# A minibinder on the helical surface of a GntR regulator

Let us begin with a glutamate. It sat on a target helix, and the starting binder crowded around it with aromatic rings, a valine and arginines. The target was a GntR family DNA-binding transcriptional regulator from Bacillota, or possibly one domain of it, and the binder was a 67-residue minibinder.

Target sequence: MQKISRKTLTDQIYEILREEIIQQNIVSGTRLQFKELQEKYSISSSPLREAMNRLYQDGLVTYFSNKGAQVVTFTEADVNEVYDLYCELDCIAIRYAFDSGKVEEMYVDLKNNLVETGKCLETGSFMEFNRLSDDFHNIIYSYANNGRLLKMANQLRGQFTILSNLYEEKMENRQAIYDNHSEILKRLIDDDIKGVVELVRNSFNSSKSFVLERMKAADS

Starting binder: MSALVRELDRLFRRYLRTRSEEALEETLSYAERYAGDVTDILGRDFFEFVRRRMRRRRREVRRRRRR

Modelled complex:
Amino acid sequence: MQKISRKTLTDQIYEILREEIIQQNIVSGTRLQFKELQEKYSISSSPLREAMNRLYQDGLVTYFSNKGAQVVTFTEADVNEVYDLYCELDCIAIRYAFDSGKVEEMYVDLKNNLVETGKCLETGSFMEFNRLSDDFHNIIYSYANNGRLLKMANQLRGQFTILSNLYEEKMENRQAIYDNHSEILKRLIDDDIKGVVELVRNSFNSSKSFVLERMKAADS
Amino acid sequence: MSALVRELDRLFRRYLRTRSEEALEETLSYAERYAGDVTDILGRDFFEFVRRRMRRRRREVRRRRRR
């Protein structure tokens, strides 16, 4: 039996562009001309169009023509919708994971993530913190054991990550995330699922409020 | 991750596969012997949680067998 294990050209371009958008190296609102991207990455139109379609399905770009796409922008309504929906998906994932019979395994994985996050606070690595923060959520979804839930969360995660990275730019907000995750682990081993869900909701509301205030400041 | 943390993880995952009280006690003995390093990562409160869940599973198995 032969295993297929290498990345396609489409996969590679998709991953590069996704990361550039998530990290805002290509900022929101930027117009991407397909011809320029083909030249930059020395690729034909077919793998680029496939990669762009995946970015479109992730909500990271919109099409403005058959020759270009625009990196997603957010209204205040969009911010509310992304935060509110993703928060509920997290809460569902937590409930499923708690009922999975594998809460002990999840705790170990989350604790290892928290230890690495704490080291990251000491180094001041903003981008590494962002990845560890995302991974905390991914661990929970992996234990939720529901492929449809994971797929829905993945489709929204790109937009959420762009917004949450704005929150995480400030050290005090990164510290707050670390403290919140630490409290989640304490409540988890106390079998206090209601407390865990409440901590998650509070964290989402704090992040949402910060992002909305930053958007208002940027408009002035 | 330290070698102590990796060994504790190995012992704990063996408990998770077997769910035996002996495997859990082996894991707890290792944790207690190296408490300074291990307490920083997995701590006593976590292993009390594991012990509670093990007891819950044993009660569930007994309840099913009474049928």

Every structure and outcome here was computed, and none was checked by experiment. Residues numbered above 100 belong to the target, the rest to the binder.

That glutamate was Glu104. The binder's first helix laid Phe12 against it and Leu16 against neighboring Glu105, while the third helix brought Phe46 to Tyr107 and Val108, and Phe49 to Ile189. Each round edited the best design so far, which I will call the parent.

## Around Glu104 and Ile189

Round 1 tried Arg52Leu + Arg57Lys, and predicted binding dropped. Both arginines, on the third helix, had hydrogen-bonded to target backbone, Arg52 at Ile189 and Arg57 at Gly101, and Arg57 had also formed a salt bridge with Glu104. Leucine cannot donate such a bond, and lysine offers fewer donors. No reliable pose emerged, and either edit could have been responsible.

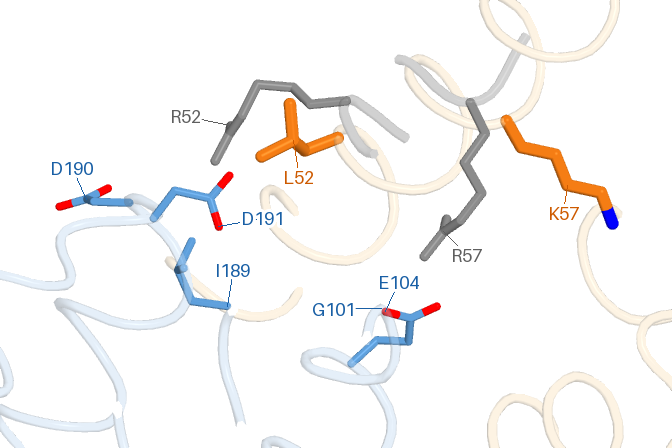
Arg52Leu + Arg57Lys near Gly101, Glu104 and Ile189, with old side chains in gray, new ones in orange and target residues in blue. Here and below, any dashes link polar atoms that lie close in one sampled model; only those that persist from model to model count as bonds in the text.

In round 2, modelled binding after Val50Lys was worse than the parent's. Val50, on the same helix, had rested against Glu104. A lysine beside an acid sounds attractive, but the variant could not be placed with confidence. Perhaps the spot suited a compact, nonpolar side chain better.

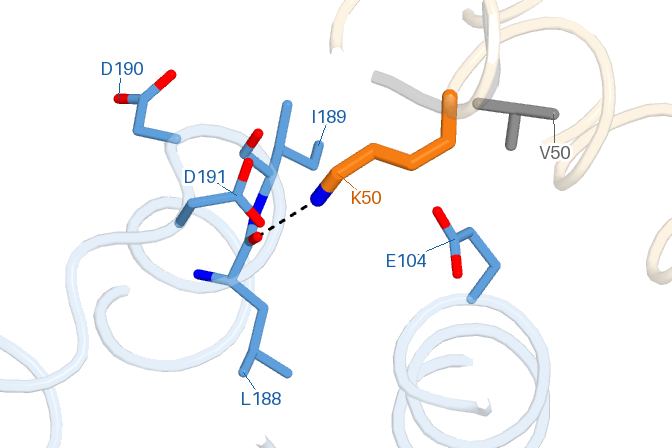
Val50Lys with target Glu104 and the stretch from Leu188 to Asp191.

With Asp9Val, in round 3, the binder was predicted to bind about equally well. Neither side chain at this first-helix position kept steady contact with the target, so losing the charge apparently mattered little in this pose. The parent stayed.

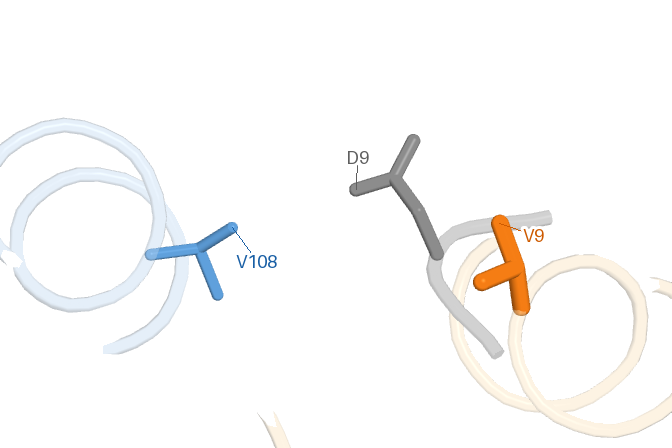
Asp9Val with target Val108.

What Val5Thr + Arg53Asn did in round 4 was improve predicted binding greatly. Position 5, on the first helix, made no lasting contact either way. Arg53 had packed on Val103 and Glu104 and formed salt bridges with Glu104 and Asp191; the shorter, neutral asparagine lay against Glu104 only. The pose shifted, parting Phe46 from Glu104 and Phe49 from Val103. In exchange, Asp9 gained a salt bridge with Lys111 and a hydrogen bond to Asn112, and Arg13 reached Val108. This reseating may explain the gain, though neither edit was tested alone. The pair became part of the parent.

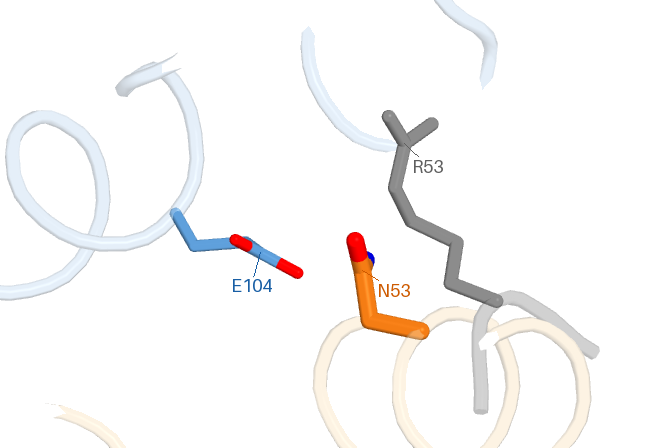
Arg53Asn beside target Glu104, with the old binder laid onto the new pose.

## The first helix and its neighboring loop

Under Leu16Met, in round 5, predicted affinity went down sharply. Methionine still lay on Glu104 and Glu105, as leucine had, but the binder moved. Phe46 and Phe49 recovered their earlier contacts, while Asp9 and Arg13 lost their new ones. Leucine's branched shape may have held the helix in register better than a flexible chain could.

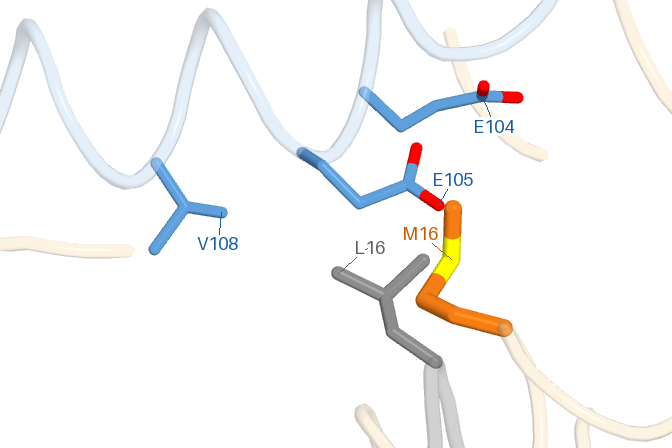
Leu16Met with target Glu104, Glu105 and Val108.

Round 6 tried Arg19Pro, and computed binding fell. This loop arginine had paired with Glu105, whereas proline, uncharged and rigid, found no steady partner. The pose shifted, and although Arg56 reached Gly101, Asp9 lost Lys111, Arg13 lost Val108 and Leu16 lost Glu104. The loop probably helped anchor the first helix.

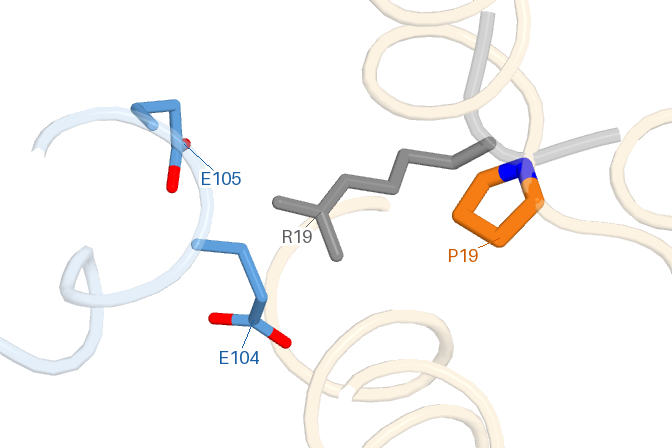
Arg19Pro with target Glu104 and Glu105.

In round 7, predicted binding after Asp9Gln was better than the parent's. Glutamine traded aspartate's salt bridge with Lys111 for a hydrogen bond, kept the bond to Asn112 and added packing on Val108. Its extra carbon plausibly let it cover the valine while its amide served both polar partners. Notice that this position had been idle before the pose moved in round 4. Gln9 was carried forward.

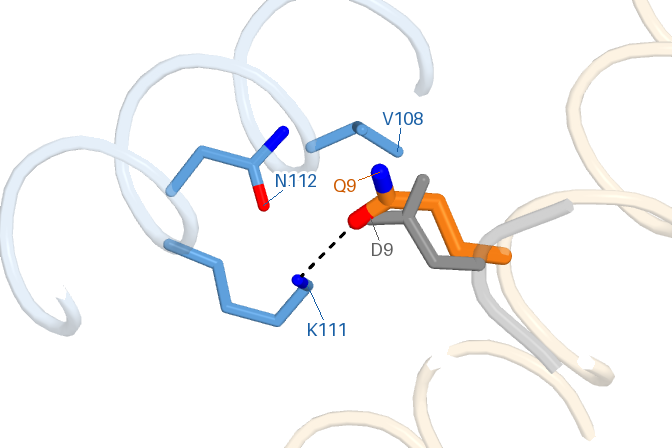
Asp9Gln with target Val108, Lys111 and Asn112.

With Leu16Tyr + Asp45Trp, in round 8, the binder was expected to bind far worse. Leu16 had covered Glu104 and Glu105. Asp45, on the third helix, had made a backbone hydrogen bond to Tyr107, formed a salt bridge with Lys186 and packed on Ile189. No dependable pose remained. Either large ring might have crowded the interface, and their effects could not be separated.

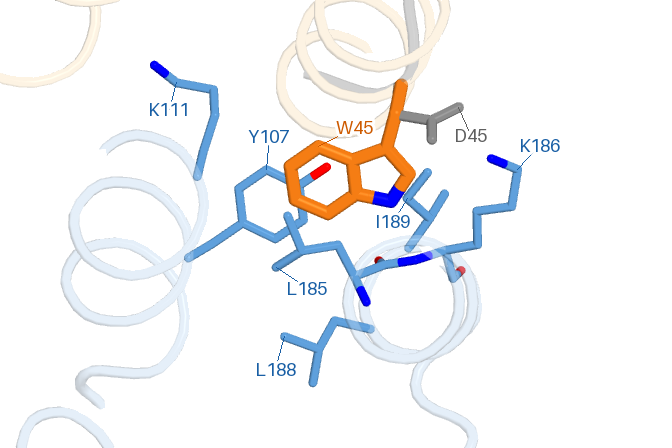
Asp45Trp near target Tyr107, Lys186 and Ile189, with the variant laid onto the earlier design's pose.

What Leu16Gly did in round 9 was reduce predicted binding severely. Glycine gave up the packing on both glutamates and only grazed Lys102. The binder shifted, picking up some third-helix contacts but breaking the bonds from Gln9 to Lys111 and Asn112, and from Arg19 to Glu105. Glycine also tends to loosen helices, which may have contributed.

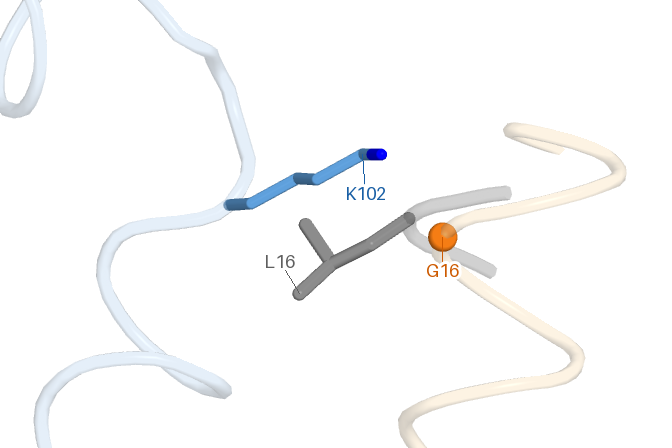
Leu16Gly near target Lys102, with the old binder laid onto the new pose.

## The nonpolar face of the third helix

Under Phe49Leu, in round 10, modelled affinity went down steeply. The phenylalanine had spanned Glu104, Tyr107, Leu188 and Ile189, linking separate target helices. With leucine the pose became uncertain, suggesting that this patch needed the breadth of a ring as well as hydrophobicity.

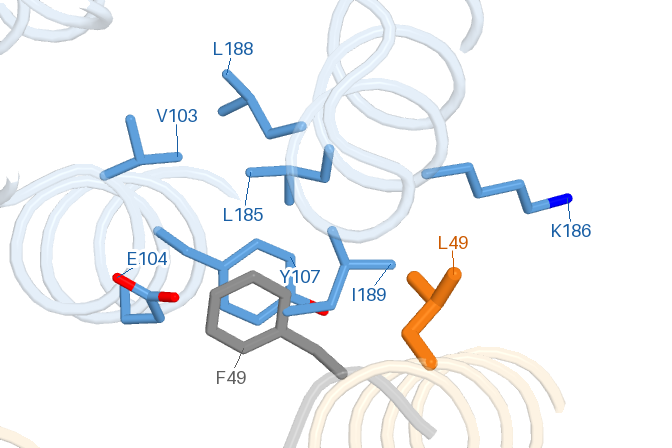
Phe49Leu with target Glu104, Tyr107, Leu188 and Ile189.

Round 11 tried Leu42Phe + Arg52Val, and predicted binding dropped a long way. Leu42 had nestled against Leu114 and Val115, while Arg52 had lain along Ile189 and paired with Asp190. The variant had no trustworthy pose. Added bulk at 42, lost charge at 52, or both could account for that.

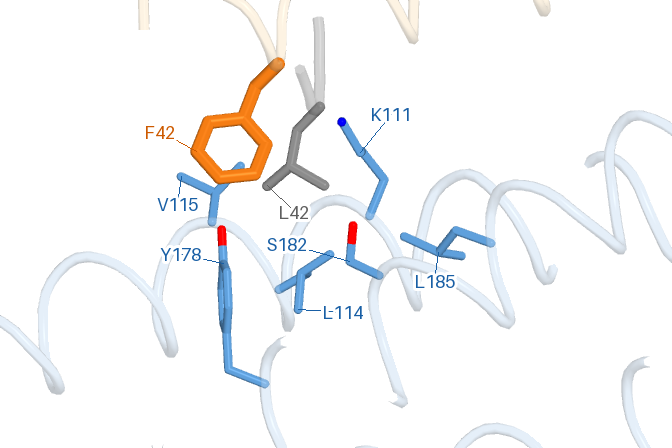
Leu42Phe with target Lys111, Leu114 and Val115.

In round 12, computed binding after Met1Thr + Leu42Met was far worse than the parent's. The terminal Met1 had only brushed Lys111, Asn112 and Val115, and threonine made no steady contact. Met42 kept Leu114 and Val115 and added Lys111. Elsewhere Arg56 gained a salt bridge with Glu104, but Asp45 lost Lys186, Phe46 lost Val108 and Glu48 lost Ile189. The third helix seemed less well seated, though I cannot pin that on one edit.

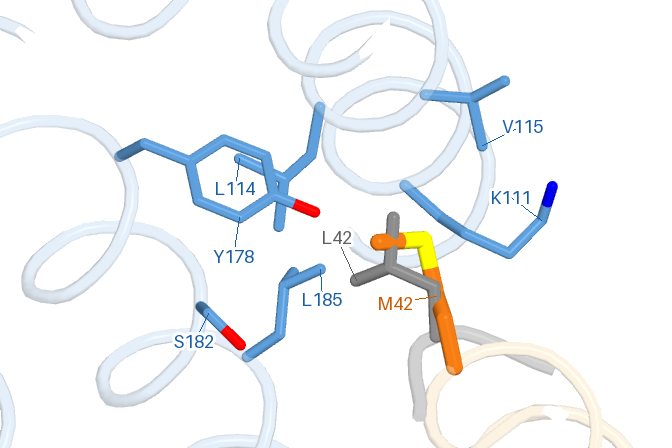
Leu42Met with target Lys111, Leu114 and Val115.

With Leu42Val alone, in round 13, the binder was predicted to bind worse. Valine touched Lys111 but no longer Leu114 or Val115, and the salt bridge between Asp45 and Lys186 disappeared. A carbon shorter and less comfortable in a helix, it probably could not reach leucine's nonpolar partners.

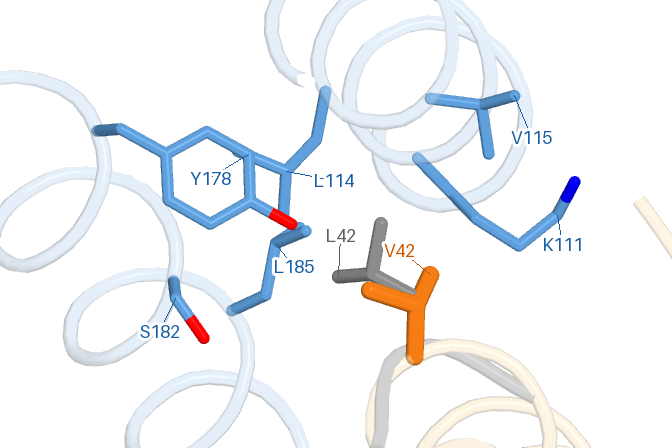
Leu42Val with target Lys111, Leu114 and Val115.

## Both sides of Glu104

What Arg57Leu did in round 14 was cut predicted binding heavily. Arg57 had formed a salt bridge with Glu104, which leucine cannot do, and the variant found no convincing pose. As a single edit, it argued for arginine here more directly than round 1 had.

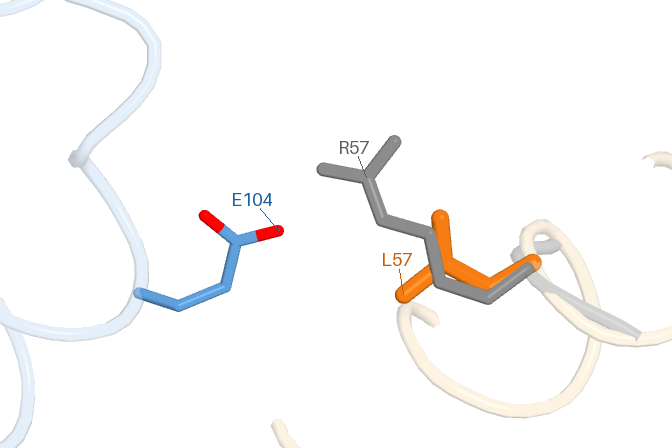
Arg57Leu beside target Glu104, with the variant laid onto the earlier design's pose.

Under Phe12Ile + Glu48Asp, in round 15, expected affinity went down markedly. Phe12 had covered Glu104 and Val108 from the first helix, and Glu48 had leaned on Ile189 from the third. Both replacements were smaller and may have left gaps, but the pose was too uncertain to show it, and neither edit was isolated.

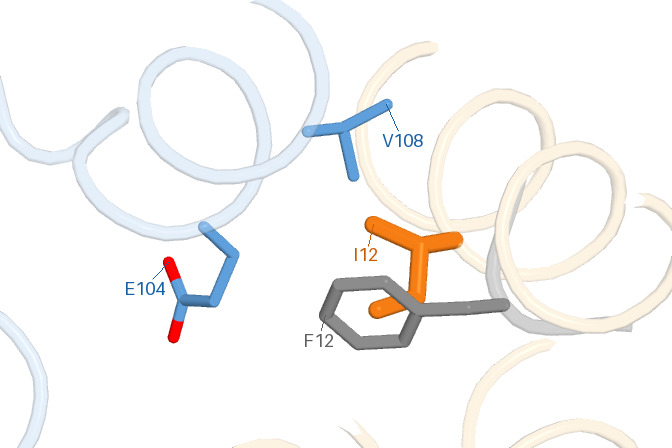
Phe12Ile with target Glu104 and Val108.

Round 16 tried Leu16Lys, and binding plunged in the model. You might expect lysine to suit Glu104 and Glu105, yet leucine's packing gave way to no reliable pose at all. Together with methionine and glycine, this suggested that the position depended on leucine's particular shape.

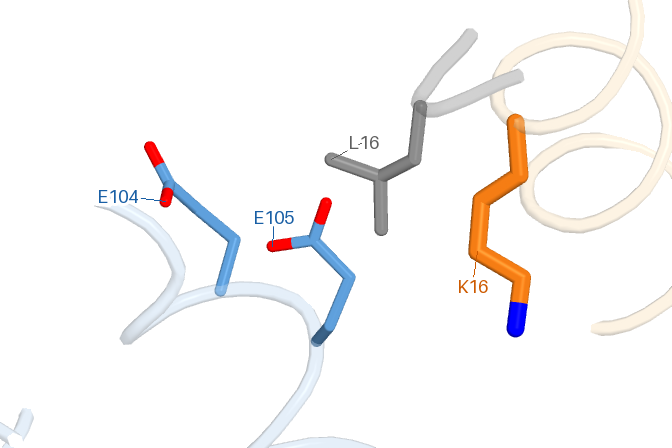
Leu16Lys near target Glu104 and Glu105, with the variant laid onto the earlier design's pose.

## Beside Lys186

In round 17, predicted binding after Asp45Tyr was far better than the parent's. The salt bridge with Lys186 and the backbone bond to Tyr107 went, and tyrosine packed on Lys186 and Ile189. Phe49 regained Val103, while Asn53 lost a hydrogen bond to Glu104. A ring against lysine's carbon chain and the isoleucine plausibly outweighed the charge pair. Tryptophan here, in round 8, had come with an edit at the sensitive position 16, so it had never ruled out a ring. Tyr45 was kept.

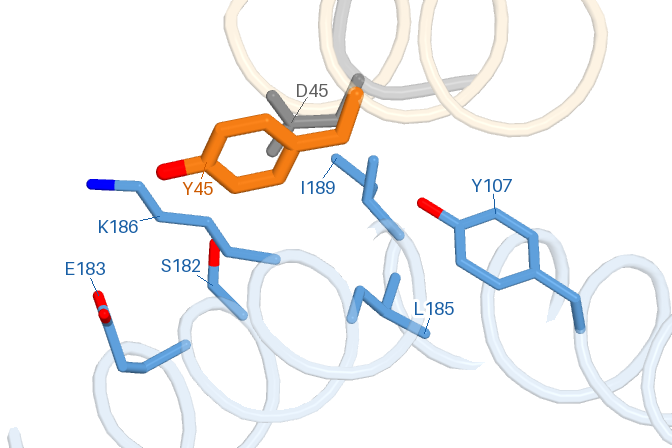
Asp45Tyr with target Tyr107, Lys186 and Ile189.

## What the target asked of a binder

The best design overall carried Val5Thr + Asp9Gln + Asp45Tyr + Arg53Asn. It was predicted to bind far better than the start, with a confidently modelled interface.

Best design: MSALTRELQRLFRRYLRTRSEEALEETLSYAERYAGDVTDILGRYFFEFVRRNMRRRRREVRRRRRR

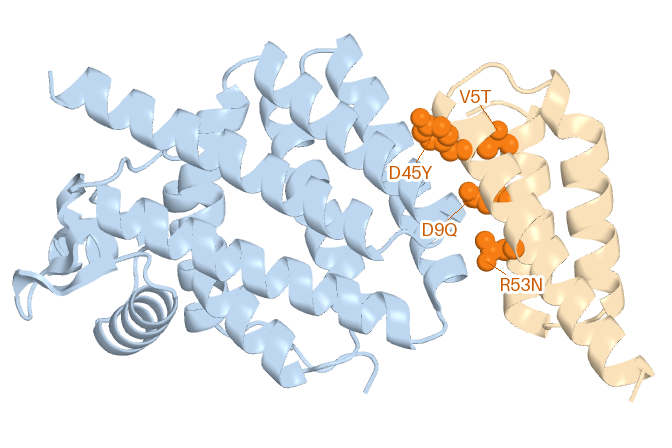
The whole final complex, with the target pale blue, the binder pale orange and side chains that differ from the start as orange spheres.

The predictions favored a closely fitted nonpolar center: leucine at 16 over Glu104 and Glu105, leucine at 42 against Leu114 and Val115, phenylalanine at 49 across Tyr107, Leu188 and Ile189, and tyrosine at 45 on Lys186 and Ile189. Phe12 and Phe46 completed that surface at Val108, though neither was edited alone.

Around it, they favored glutamine at 9 for Lys111 and Asn112, and arginines at 19 and 57 for Glu105 and Glu104. Arg52 and Arg56 met Asp190 and Asp191, with their individual worth untested. Asparagine at 53, arriving with Thr5, accompanied the preferred pose.

They disfavored shrinking the packing residues, swapping Leu16 for flexible methionine, stripping the arginines at 19 and 57, and putting lysine at 16 or 50, however inviting the nearby acids looked. In these models, a charged target residue was often best met by packing against it.